Substitutions in a minibinder against an Alcaligenaceae RES domain-containing protein

The target was a RES domain-containing protein from Alcaligenaceae.

Target sequence: MMTLWRLSNGHTLQSGSQPGGRWVAAGANAILLDSSPLAAICARLALVEAEHPRRLPRGYVLLEVRAPQGGVLRGAAPRNWRSDVSVSRGFGQAWLEAGESLLLEVPSLSGAPQYLLNCSHPDASRCRVASRSEAPFAEHLDAVDGIFGDKDWLAKVPVADRA

Starting minibinder sequence: MTDVERIKRVAREIIEELRRMGFSPARVRAVERIFERAIRYFEEHPETDVDLILGLLEYVFLFVVERR

Predicted starting complex, target first:
Amino acid sequence: MMTLWRLSNGHTLQSGSQPGGRWVAAGANAILLDSSPLAAICARLALVEAEHPRRLPRGYVLLEVRAPQGGVLRGAAPRNWRSDVSVSRGFGQAWLEAGESLLLEVPSLSGAPQYLLNCSHPDASRCRVASRSEAPFAEHLDAVDGIFGDKDWLAKVPVADRA
Amino acid sequence: MTDVERIKRVAREIIEELRRMGFSPARVRAVERIFERAIRYFEEHPETDVDLILGLLEYVFLFVVERR
Repeated sequence: MMTLWRLSNGHTLQSGSQPGGRWVAAGANAILLDSSPLAAICARLALVEAEHPRRLPRGYVLLEVRAPQGGVLRGAAPRNWRSDVSVSRGFGQAWLEAGESLLLEVPSLSGAPQYLLNCSHPDASRCRVASRSEAPFAEHLDAVDGIFGDKDWLAKVPVADRA
Repeated sequence: MTDVERIKRVAREIIEELRRMGFSPARVRAVERIFERAIRYFEEHPETDVDLILGLLEYVFLFVVERR
């Protein structure tokens, strides 16, 4: 068993109406898990478009997930996965369609791996939530303030129209 | 590799990627300033969990890319 992490709006391990991301399309029956609690929390900030880490919506719970260690496929992600979402989504969607593994290891910008869980895989029922933590970011707010300040940091980043 | 060296490497890689994606110099500099503050914070508070710093760098990148 390996330990993975997800910041979730529910207390169970489910895909729900996930909005999609780098590796899968919206509505895909897959969820992204992280290798550490803080990676999971920060991944959720971007997904919910929080304009400051203090603006993480209430009702999110940090899930500690135990998953079968032998269920991981490690493949070579496409070389432009960072910038070309259509390429990285194609990679994740092809893995989902193949359906041969429970988990797919994918790279992250930080270098720590992330894992896609195929919720339709027969072994998905072997995944378990070991613990649940509410308010999981509270102890990090001093660091957040030191880095971003007390104002919306996004107001300091110019926005340009794109075609 | 030390934690601060790891943070600096990830920050540099993200900035290079924003440039390759064609983001304006002004947007790239704004992100650089945030990353410089993150690096300085870690240098001043080395007890900080490195996963927080790295996660926040990635959060900034993803948010900027999605709102381009």

All structures and binding effects described here are model predictions, and experiments might show otherwise.

The first step, G22H, performed about as well in silico as the starting design, which remained the baseline. In a binder loop, G22 had only grazed target R162, and histidine made no lasting contact.

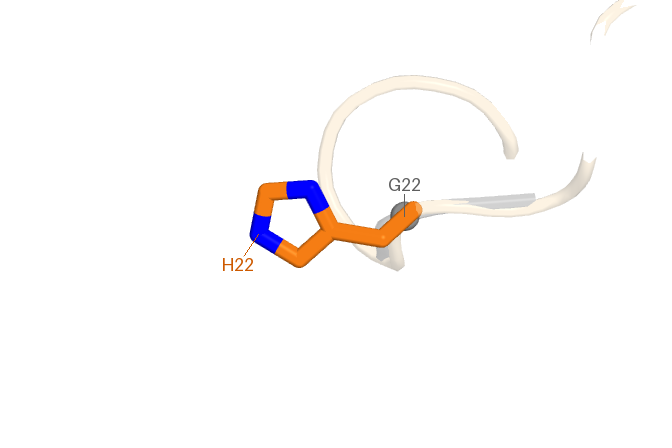
G22H, with no target residue near enough to draw; close-ups show the old side chain in gray, the new one in orange and target residues in blue. Each close-up shows one of several predicted models, with close polar atoms joined by dashes; the text follows the consensus of the predictions, so the two can differ.

F61I, in the binder's third helix, underperformed the baseline and was dropped. Both side chains rested against target L109, but binder R6 lost its hydrogen bond to the backbone of target S110. The smaller, branched isoleucine may have fitted less well than the flat ring, although the contacts did not establish a cause.

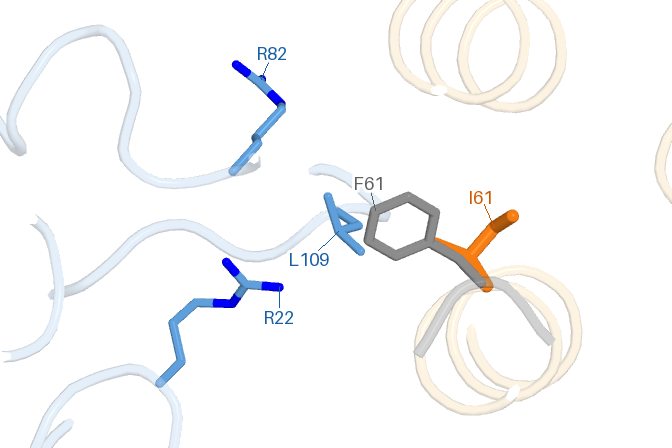
F61I with target R22, R82 and L109.

L62E+F63R outperformed the baseline in silico and replaced it. At position 62 of the third helix, glutamate preserved the leucine's packing against target A46 and added a salt bridge to target R22. Next door, F63 had lain against target E49, A50, E51, W153 and L154. Arginine still packed against E49 and W153 while donating hydrogen bonds to the backbone of E49 and A50. This partly polar patch apparently suited side chains that combine an aliphatic stem with a charged tip, though neither substitution could be credited alone. Binder R6 again lost its bond to target S110, so that bond was not essential to a favorable prediction.

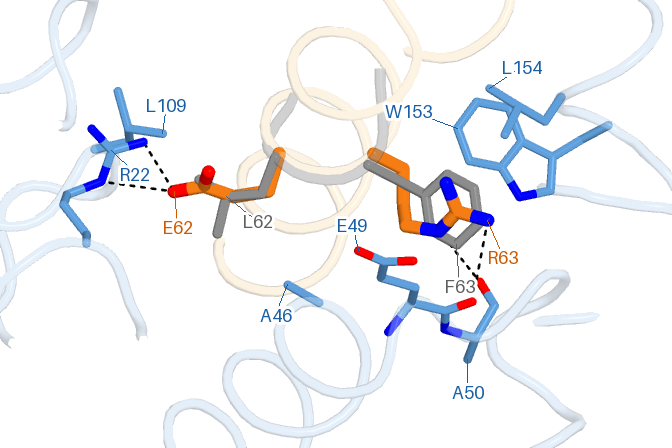
L62E+F63R with target R22, A46, E49, A50, L109, W153 and L154.

With E58A, the design outperformed the new baseline, and this substitution was also carried forward. The third-helix glutamate had packed against target L109 without forming a salt bridge, whereas alanine touched both L109 and S110. A small, helix-favoring residue plausibly sat closer to this target loop and avoided the cost of partly burying a charge. Elsewhere, binder E13 gained a salt bridge to target R82 and binder E62 reached target L109, while binder I14 and D51 ceased to pack against target L109 and L38, respectively.

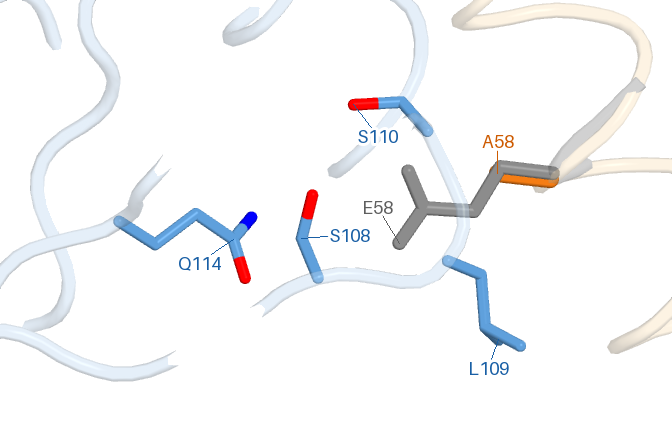
E58A with target S108, L109, S110 and Q114.

V64P underperformed in silico and was set aside. Valine had packed against target W153 and V157, and proline held neither contact. Binder A30 also lost target V157, and binder R63 lost target E49. Because proline lacks the amide hydrogen needed for helical hydrogen bonding, it probably distorted the end of the third helix as well.

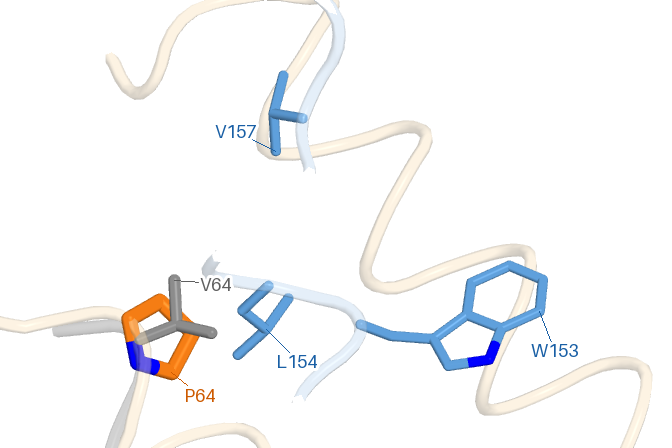
V64P with target W153, L154 and V157.

L57A made little difference, and the baseline stood. Neither residue at this third-helix position engaged the target steadily. Among the nearby backbone hydrogen bonds, binder Y59 gained one to target H52 and binder R63 lost one to target E49.

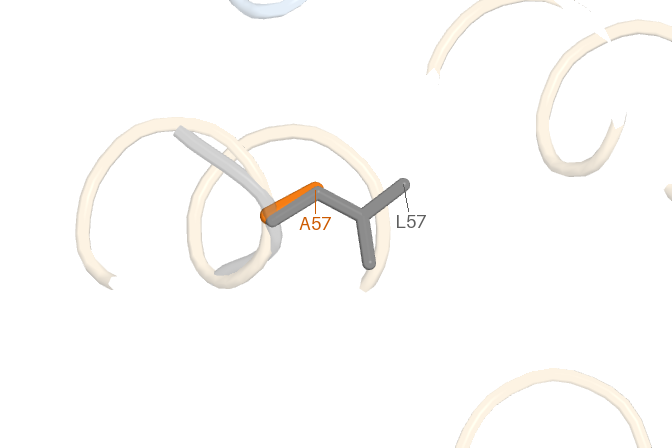
L57A, with no target residue close enough to be shown.

The next step, Y59R, underperformed by a wide margin in silico and was rejected. From the middle of the third helix, tyrosine had nestled among target L45, A46, A50, P53, F148 and W153. Arginine retained the hydrogen bond to the A50 backbone and reached L154, but no longer packed against A50, P53 or F148. Binder A38 and L52 also lost hydrophobic contacts. The likely explanation was that a flexible, charged side chain could not replace an aromatic ring in so nonpolar a pocket.

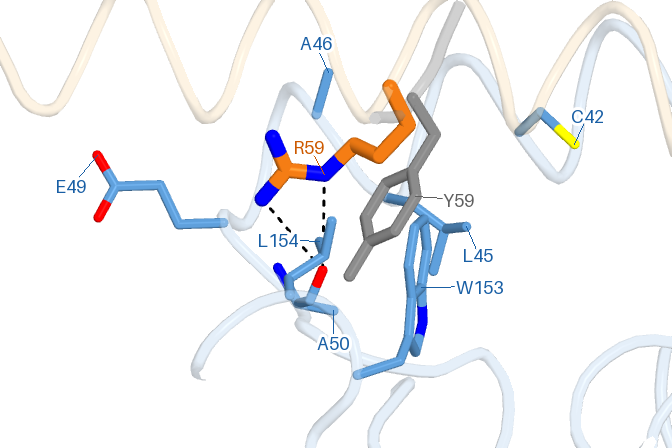
Y59R with target C42, L45, A46, E49, A50, W153 and L154.

L52M+L54K, near the start of the third helix, underperformed the baseline and was not retained. Methionine kept the leucine's contacts with target L38 and H140 but lost F137. Lysine, like the leucine it replaced, lay against target S110. Either looser packing at position 52 or the new charge at position 54 could have been responsible.

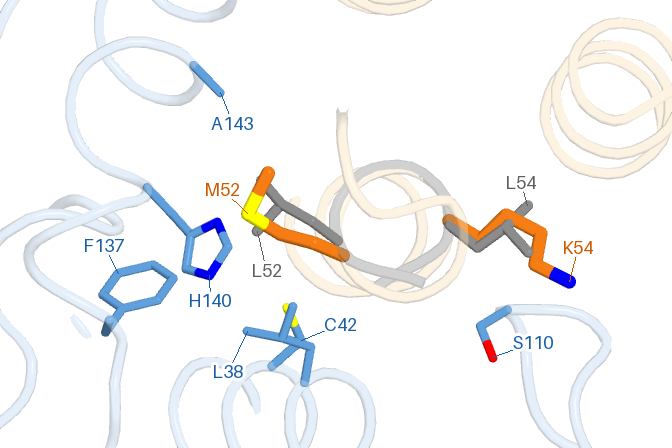
L52M+L54K with target L38, C42, S110, F137, H140 and A143.

V60I left the prediction essentially level and was not adopted. Both residues packed from the third helix against target F148 and W153, while binder I34 lost F148. This aromatic surface seemed to accept the extra methylene group without rewarding it.

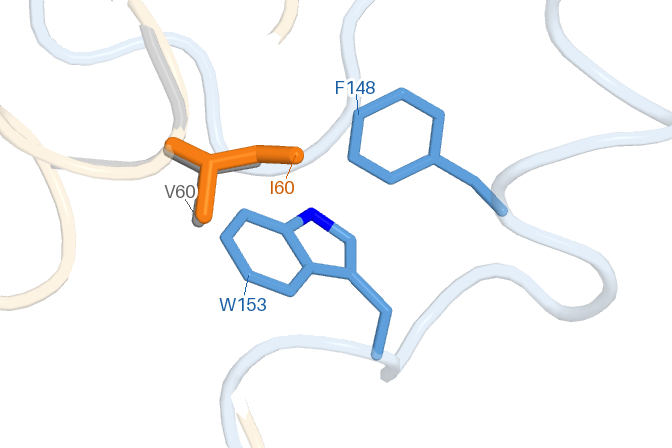
V60I with target F148 and W153.

The pair I34Q+L56F underperformed in silico, so the baseline was kept. In the second helix, glutamine maintained the isoleucine's contact with target W153 but not with F148. In the third, phenylalanine stayed on target F148 and exchanged the leucine's contacts with C42 and P53 for I147. Binder L52 moved from target F137 and H140 toward A143, V144 and I147. A polar amide and a bulkier ring may each have disturbed this hydrophobic core, but their effects were not separated.

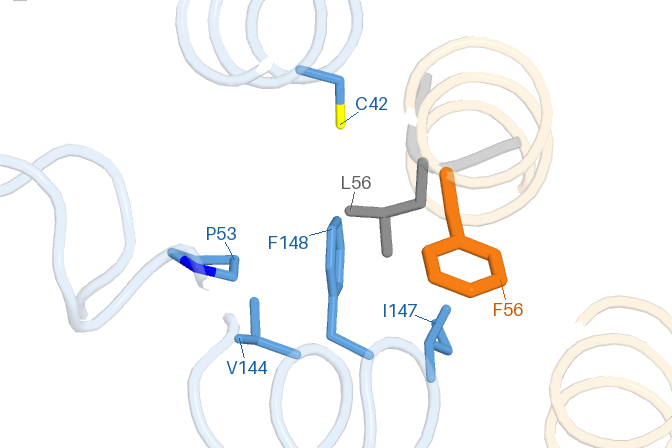
L56F, from I34Q+L56F, with target C42, P53, V144, I147 and F148.

I53T+E66H, both in the third helix, roughly matched the baseline and went no further. I53 had only brushed target I147, and threonine had no stable partner. Histidine removed the proximity of like charges between binder E66 and target E49, but scarcely touched E49 itself. Any relief of repulsion may have been offset by lost contacts, including the hydrogen bond from binder R63 to the E49 backbone.

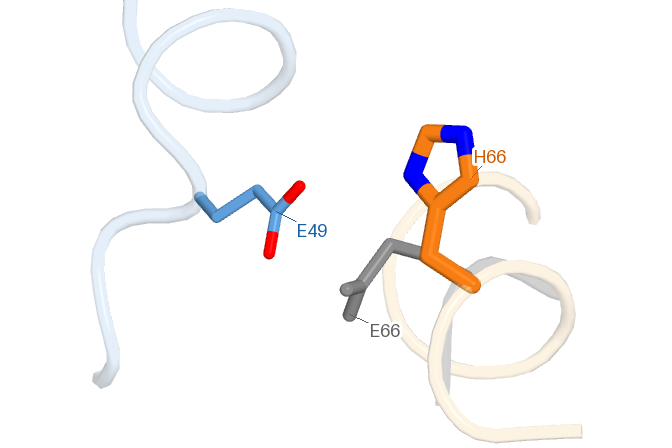
E66H, from I53T+E66H, with target E49.

Y41H neither outperformed nor underperformed the baseline, which stayed in place. The second-helix tyrosine had covered target A143, G146 and I147, and histidine kept A143 and I147, suggesting that a smaller ring sufficed here.

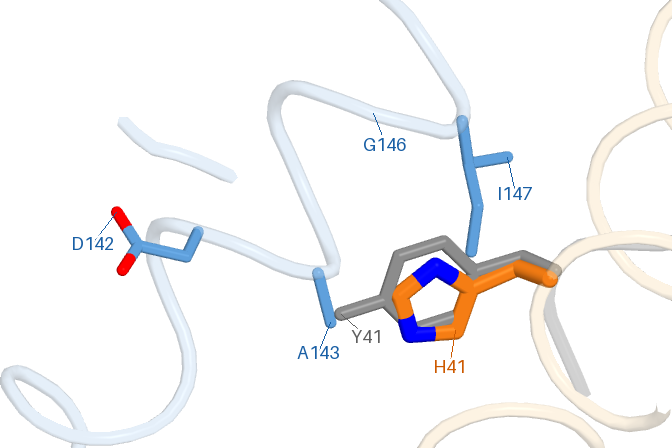
Y41H with target D142, A143, G146 and I147.

R37W+R67N underperformed in silico and was discarded. In the second helix, R37 had packed against target I147 and hydrogen-bonded to its backbone, whereas tryptophan made only glancing contact. Near the end of the third helix, R67 had bonded to the backbone of target L154, V157 and P158 and packed against L154 and V159. The shorter asparagine merely skimmed target A160. Losing these backbone bonds probably mattered, although the share of each position was unresolved.

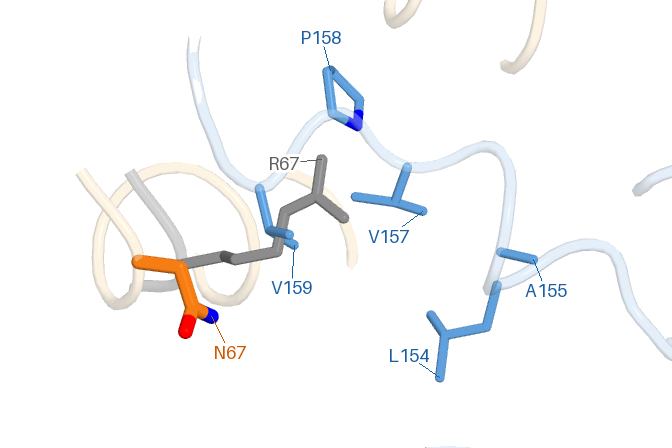
R67N, from R37W+R67N, with target L154, A155, V157, P158 and V159.

S24P had no appreciable effect and was left out. This binder loop serine had hardly met target D161, and proline made no persistent contact. The loss of the bond from binder R67 to the target V157 backbone appeared to be tolerated.

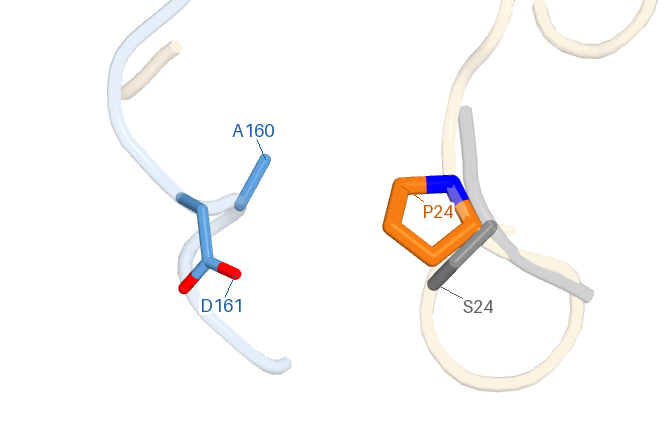
S24P with target A160 and D161.

On its own, R37N performed on a par with the baseline and did not displace it. Unlike tryptophan, asparagine preserved both the packing against target I147 and the hydrogen bond to its backbone. A positive charge therefore seemed unnecessary here when those contacts were kept.

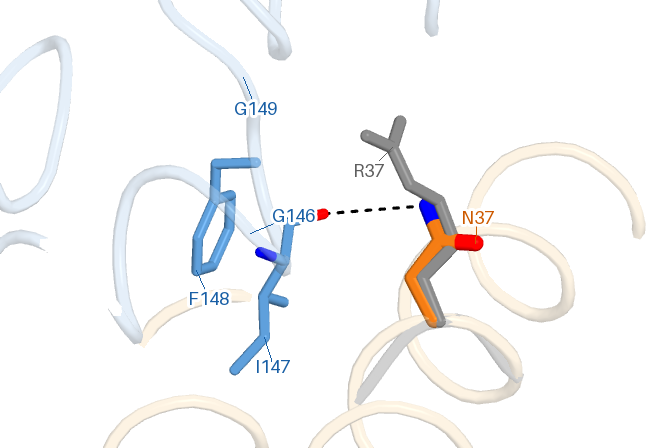
R37N with target G146, I147, F148 and G149.

R68K likewise ran even with the baseline and was not taken up. The binder's terminal arginine had lightly touched target V159 and A160, and lysine grazed only A160, consistent with a peripheral role.

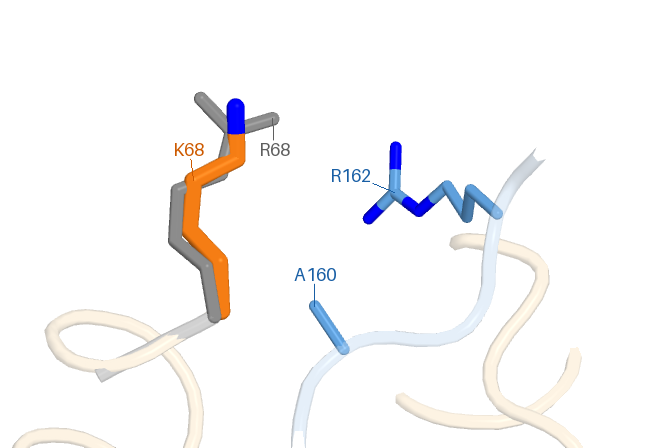
R68K with target A160 and R162.

The best design overall carried E58A+L62E+F63R. It far outperformed the starting design in silico, and its interface was predicted with confidence.

Final minibinder sequence: MTDVERIKRVAREIIEELRRMGFSPARVRAVERIFERAIRYFEEHPETDVDLILGLLAYVFERVVERR

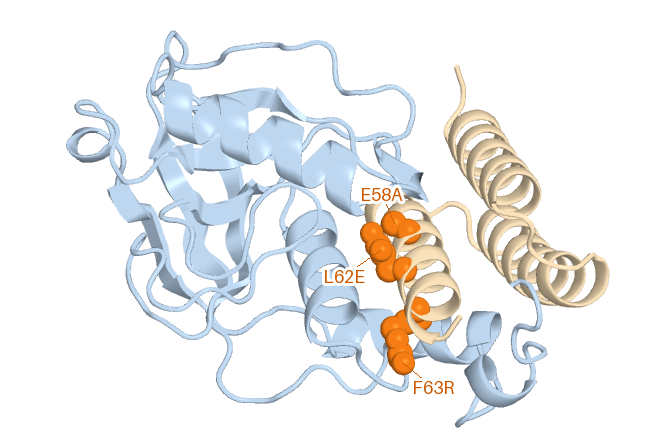
The final complex, with the target in pale blue, the binder in pale orange and side chains that differ from the start as orange spheres.

Taken together, the predictions favored a hydrophobic core centered on binder Y59, with its ring in the pocket lined by target L45, A46, P53, F148 and W153. Around it, they favored aliphatic residues at binder positions 34, 52, 56, 60 and 64, and phenylalanine over isoleucine at 61. Beside target L109 and S110, alanine was preferred to glutamate at binder position 58. At the rim, the favored pattern was binder E62 paired with target R22, together with hydrogen-bond donors at binder positions 37, 63 and 67 facing the target backbone, although the evidence for these came largely from paired substitutions. Binder positions 22, 24, 41, 57 and 68 tolerated the replacements tried. The predictions argued most strongly against arginine in the Y59 pocket, then against proline at 64 and combinations that loosened core packing or stripped away the backbone hydrogen bonds of R37 and R67.